The binder covered a patch of the target, an HNH endonuclease, where short helices, strands and loops brought together nonpolar side chains bordered by charged ones. It was a minibinder of 68 residues, with its second and third helices lying against this surface.

Target sequence: MNWFRRKKTKPQIAPTVPVDYPTGTCVQTENGLFYIKGKFRYRITSMRILDSWDFPYILKSSEAALARHKIGGKLGFRQGTLVKDISNDRMYLISENLRRLIDSPDFFDVMLFPRDKVIEVSSAELALHKEGEKITWQLPPTSLQAGA

Starting binder: SLSLYEQAKARISRLEDPEQRRRPLEVLDFARARAAAQGGGDDSDPDWRRFSELYIIILDYLINRQGR

All structures were computer models, and the effects on binding were predicted from them rather than measured. Each variant of the binder was compared with the baseline, the best design up to that point, which was initially the starting sequence.

## Variant 1: position 58

The substitution I58→E was predicted to destabilize the complex severely. In helix 3, I58 had rested against target L93, F107 and W137, and the variant could not be placed reliably on the target. Burying a carboxylate among these nonpolar groups was probably too costly.

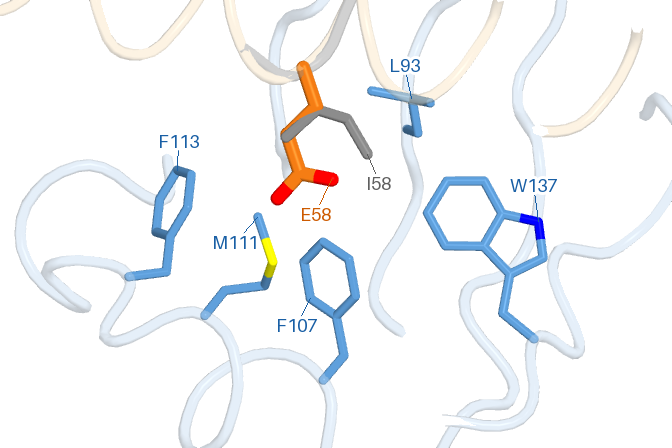
I58→E overlaid on the earlier pose near target L93, F107 and W137, with the old side chain gray, the new one orange and target residues blue. The close-ups each come from a single predicted structure, whose polar contacts are dashed; a bond that most other predictions lack is treated as absent in the text.

## Variant 2: position 23

With R23→L, predicted affinity decreased. The helix 2 arginine had lain against target V110 and L112, whereas leucine only grazed V110 and S143, perhaps for lack of reach. Binder E19 also lost contact with target L112, although binder Q20 gained a hydrogen bond to that residue's backbone.

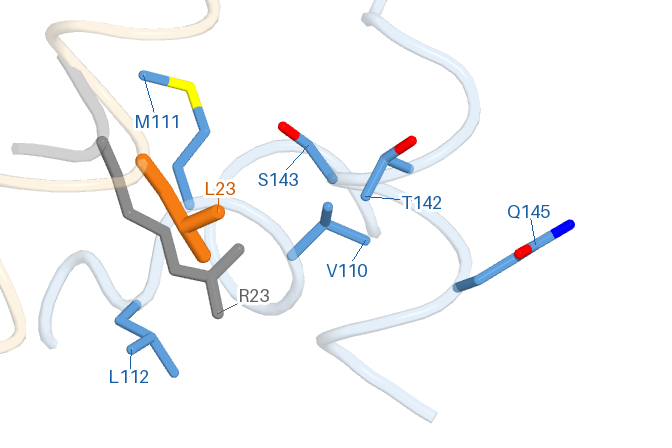
R23→L beside target V110, L112 and S143.

## Variant 3: positions 51, 54, 61 and 68

F51→W + L54→Y + Y61→H + R68→Y greatly reduced predicted binding. The original residues had spanned the site, from target W137 and R100 through F113 to K117 and D54. No dependable model of the complex emerged, and the loss could not be assigned to one substitution.

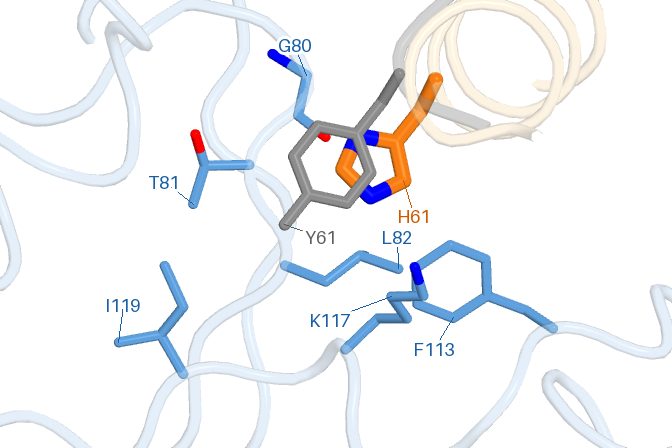
Y61→H among target G80, T81, F113 and K117.

## Variant 4: position 27

V27→K was predicted to weaken binding. The helix 2 valine had contacted target M111 and P140. With lysine the binding arrangement was uncertain, but a charged amine would plausibly suit those nonpolar neighbors poorly.

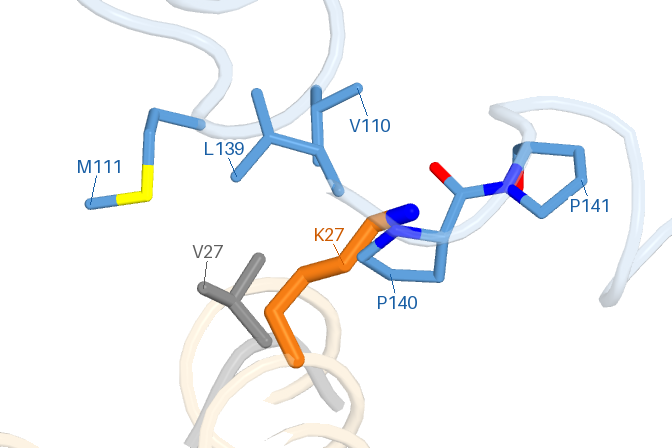
V27→K superimposed on the earlier pose, near target M111 and P140.

## Variant 5: positions 27 and 55

Predicted affinity decreased for V27→I + Y55→H. Both original residues had touched target M111, with the tyrosine also meeting W137. The new contacts could not be established, so either extra bulk at 27 or the smaller, more polar ring at 55 might have been responsible.

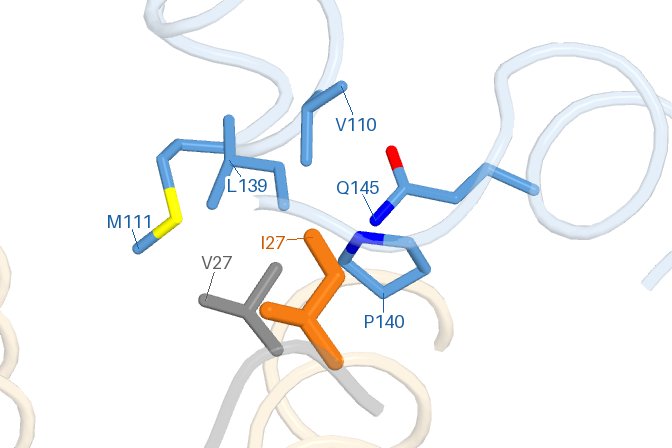
V27→I with target M111, L139 and P140.

## Variant 6: positions 26, 27, 51 and 68

The combination E26→L + V27→L + F51→M + R68→A was predicted to weaken binding sharply. It removed the aromatic ring that had met target W137 and the charge that had paired with target D54. Either loss could have mattered, but the model was too uncertain to tell.

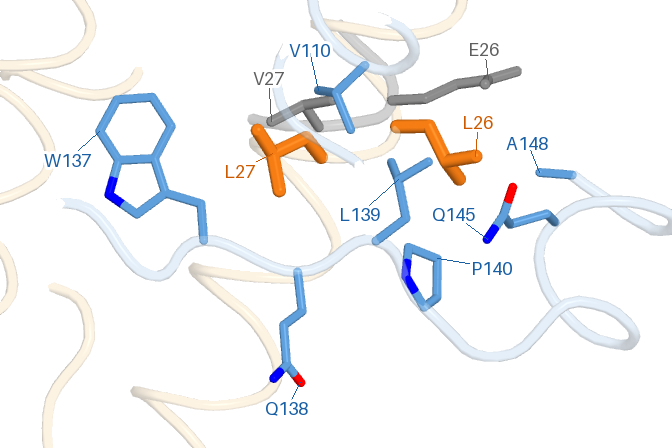
E26→L and V27→L near target W137, L139 and P140.

## Variant 7: position 61

Y61→F was predicted to strengthen binding, and it became the baseline. The helix 3 tyrosine had contacted target G80, T81 and F113 and hydrogen-bonded to the K117 backbone. Phenylalanine settled against T81, L82 and F113, while binder R65 now bonded to that backbone instead. The site apparently suited a plain aromatic ring, leaving the hydroxyl dispensable.

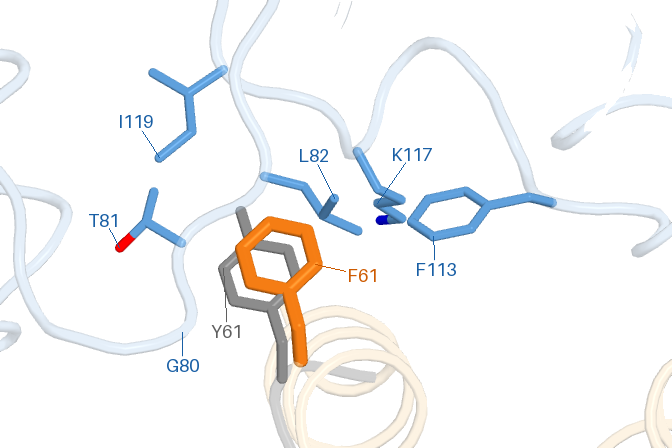
Y61→F with target T81, L82, F113 and K117.

## Variant 8: positions 54 and 64

Predicted binding was improved by L54→D + N64→R, and both were carried forward. Binder position 54 exchanged a contact with target W137 for a salt bridge to R100. N64 had hardly reached the target, but arginine hydrogen-bonded to the backbone of target G80 and lay against R78 despite their like charges. Either new polar interaction could have supplied the gain.

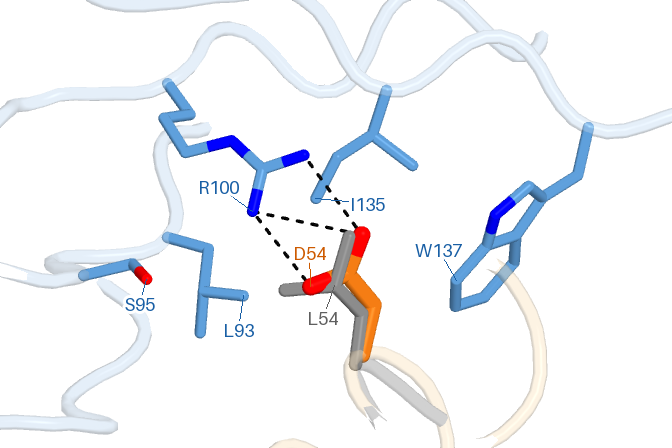
L54→D beside target L93, R100 and W137.

## Variant 9: positions 27 and 61

V27→L + F61→S was predicted to destabilize the complex. Leucine added contacts with target W137 and L139. Serine hydrogen-bonded to the target G80 backbone and kept L82, but gave up the ring's contacts with T81, F113, K117 and V118. That loss probably outweighed any benefit, although the substitutions were not separated.

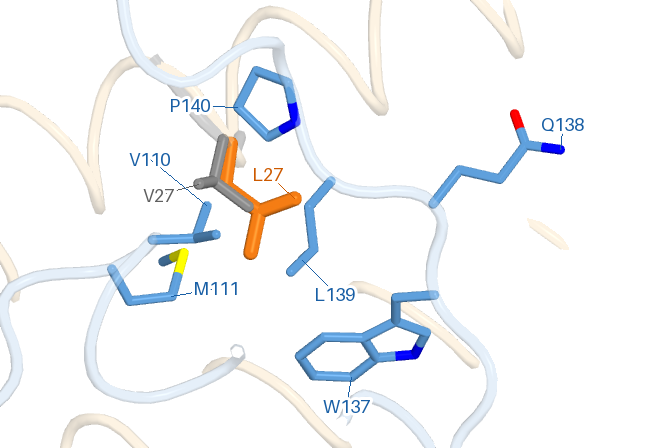
V27→L among target M111, W137, L139 and P140.

## Variant 10: position 54

Lengthening the binder's acidic side chain by D54→E decreased predicted affinity. Glutamate kept the salt bridge to target R100 and added both packing and a hydrogen bond with W137. The contacts therefore did not explain the result.

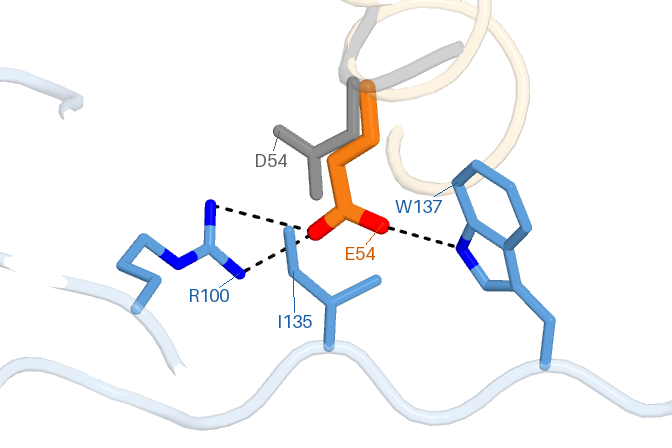
Binder D54→E with target R100, I135 and W137.

## Variant 11: positions 23, 50, 61 and 68

For R23→L + R50→L + F61→M + R68→E, predicted binding was greatly reduced, and no trustworthy placement was found. Binder R50 had formed a salt bridge with target E133, and binder R68 with target D51 and D54, which glutamate would be expected to repel. Losing the ring at 61 and the arginine at 23 may have compounded the damage.

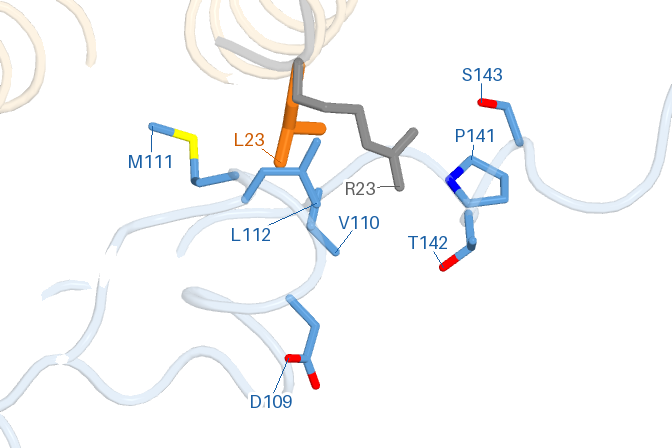
R23→L laid onto the earlier pose, near target V110, M111 and L112.

## Variant 12: positions 24 and 55

P24→T + Y55→E caused a large decrease in predicted affinity. Both original residues had leaned on target M111, and the tyrosine also on W137. The variant's orientation was unresolved, but an acid facing this nonpolar surface was a plausible cause.

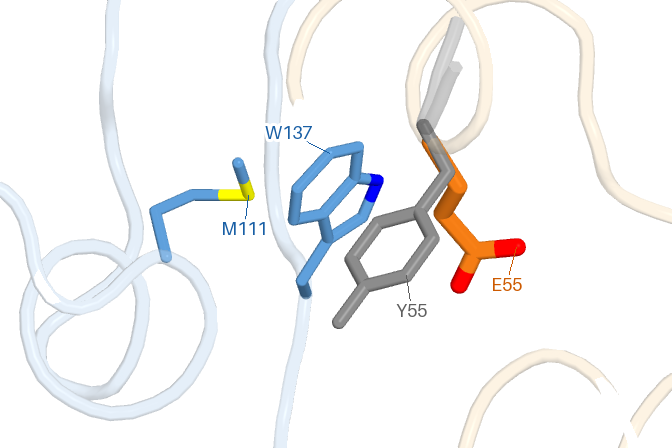
Y55→E beside target M111 and W137.

## Variant 13: positions 20 and 58

Q20→Y + I58→M was predicted to weaken binding. Glutamine had rested on target P114, which tyrosine only brushed. Methionine retained target F107 and W137 but lost L93, suggesting that branched isoleucine fitted better, though either substitution could have been at fault.

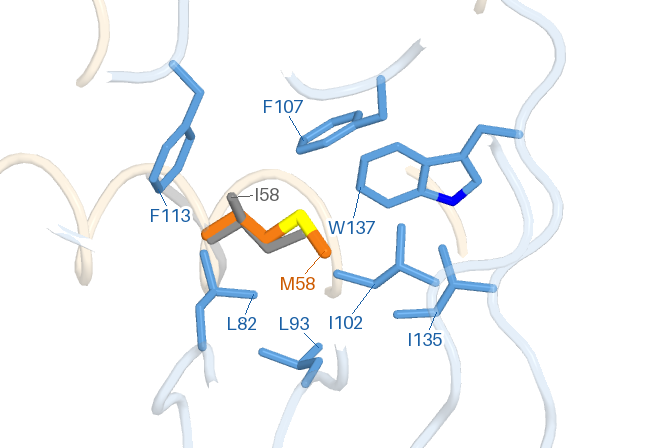
I58→M among target L93, F107 and W137.

## Variant 14: position 61

Enlarging the ring by F61→W reduced predicted binding. Tryptophan kept the phenylalanine's partners and added target G80, but binder R65 no longer lay against target K117. The larger indole may have disturbed the packing next to it.

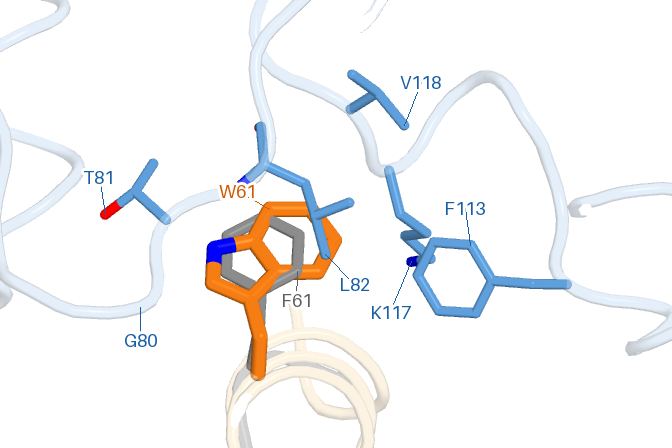
F61→W with target G80, L82, F113 and K117.

## Variant 15: positions 13, 26, 55 and 57

S13→A + E26→Y + Y55→F + I57→L was predicted to stabilize the complex, and all four entered the baseline. Y26 rested on target P140, which glutamate had scarcely reached. F55 kept target M111 and W137, L57 traded target L93 for Q79 while retaining G80, and position 13 made no lasting contact. Elsewhere, binder I58 gained target F113, while binder F30 lost target Q138. Better nonpolar packing was a reasonable explanation, but no single substitution could be credited.

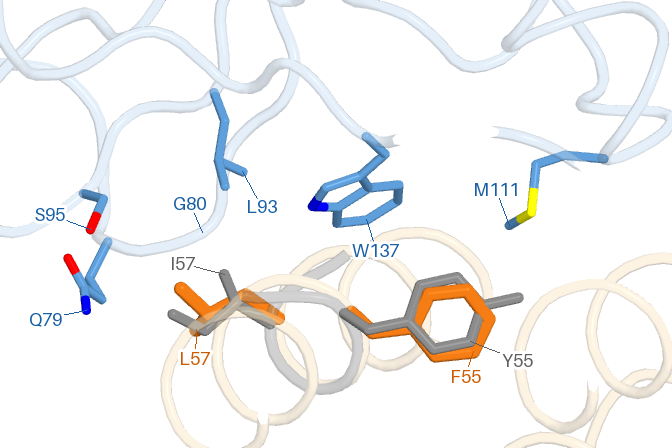
I57→L and Y55→F near target Q79, G80, M111 and W137.

## Variant 16: positions 19 and 62

Predicted binding was essentially unchanged by E19→D + L62→Y, so the baseline stood. Tyrosine added target L82 and K117 and a hydrogen bond to the P114 backbone. However, the shorter aspartate largely withdrew from target L112, and binder F61 lost target F113 and I119. Gains and losses may have canceled.

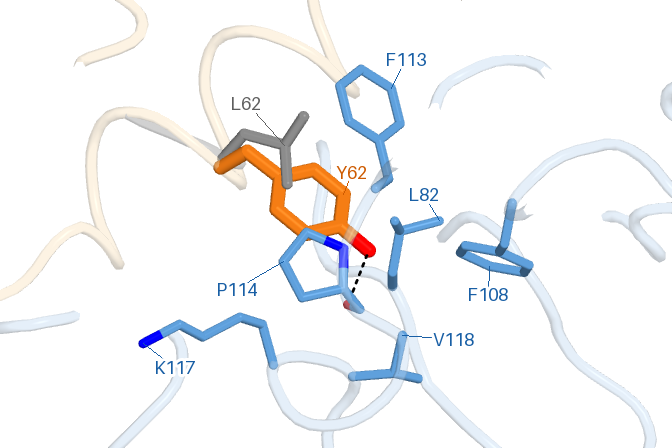
L62→Y beside target L82, F113, P114 and K117.

## Variant 17: position 61

Predicted affinity decreased steeply with F61→V. The ring had engaged target T81, L82, F113, K117, V118 and I119, whereas valine reached only G80 and F113. Nonpolar character alone seemed insufficient without the size and shape to fill this site.

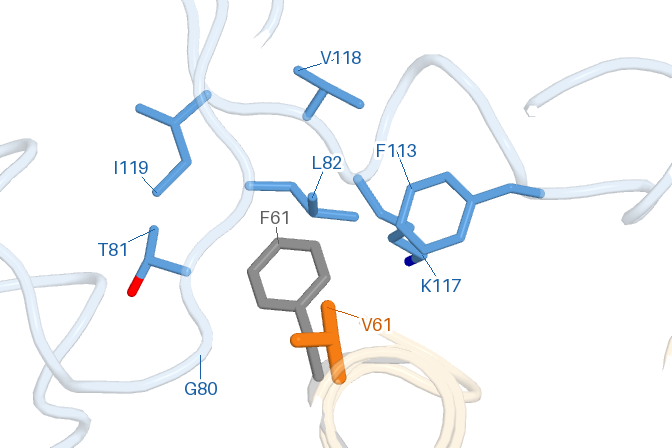
F61→V among target G80, L82, F113 and I119.

## Variant 18: positions 24 and 68

P24→R + R68→Y was predicted to destabilize the complex. R24 added a hydrogen bond to the backbone of target M111. Y68 hydrogen-bonded to target D54, but the arginine's salt bridges to target D51 and D54 disappeared, as did that from binder R65 to target D51. The lost charge pairing probably dominated.

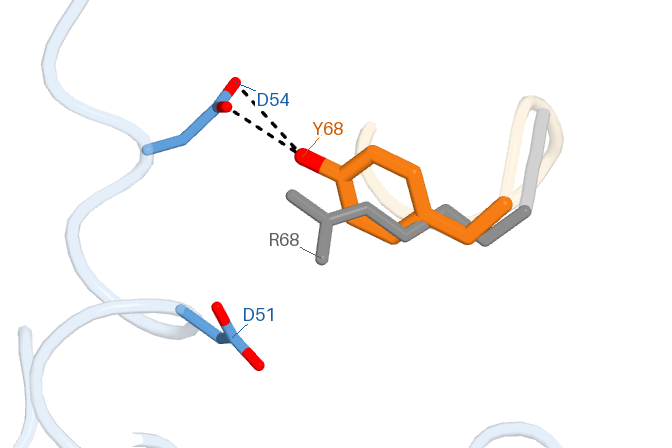
R68→Y with target D51 and D54.

## The resulting interface

The best design came from variant 15 and was predicted to bind far more strongly than the start. It carried S13→A + E26→Y + L54→D + Y55→F + I57→L + Y61→F + N64→R.

Final binder: SLSLYEQAKARIARLEDPEQRRRPLYVLDFARARAAAQGGGDDSDPDWRRFSEDFILILDFLIRRQGR

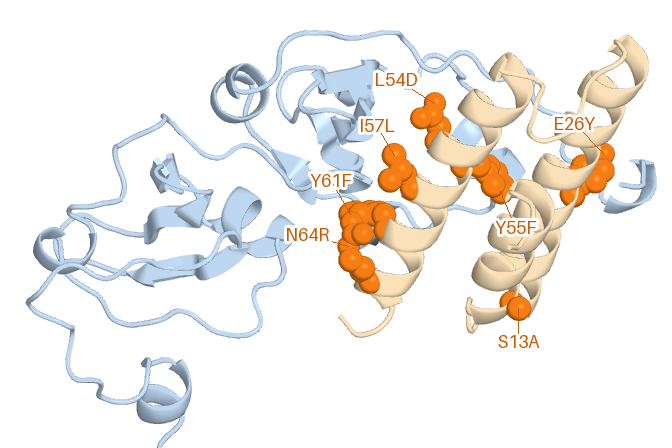
The final complex, with the target pale blue, the binder pale orange and side chains that differ from the start as orange spheres.

The predictions favored a nonpolar center on binder helix 3. The clearest evidence supported isoleucine at 58, against target L93, F107 and W137, and phenylalanine at 61, against target T81, L82 and F113. Binder F51 and F55 covered target W137, while P24, Y26 and V27 of helix 2 covered target M111 and P140, though most of these were varied only in combinations.

Around that center, the favored designs kept a long arginine at 23 and offered complementary charges: aspartate at 54 for target R100, arginine at 50 for target E133, and arginines at 65 and 68 for the target's D51 and D54. The predictions argued against charged residues at 27 or 58, a smaller or larger replacement for phenylalanine at 61, glutamate in place of aspartate at 54 and, less directly, an acid at 55 or loss of the positive charge at 68.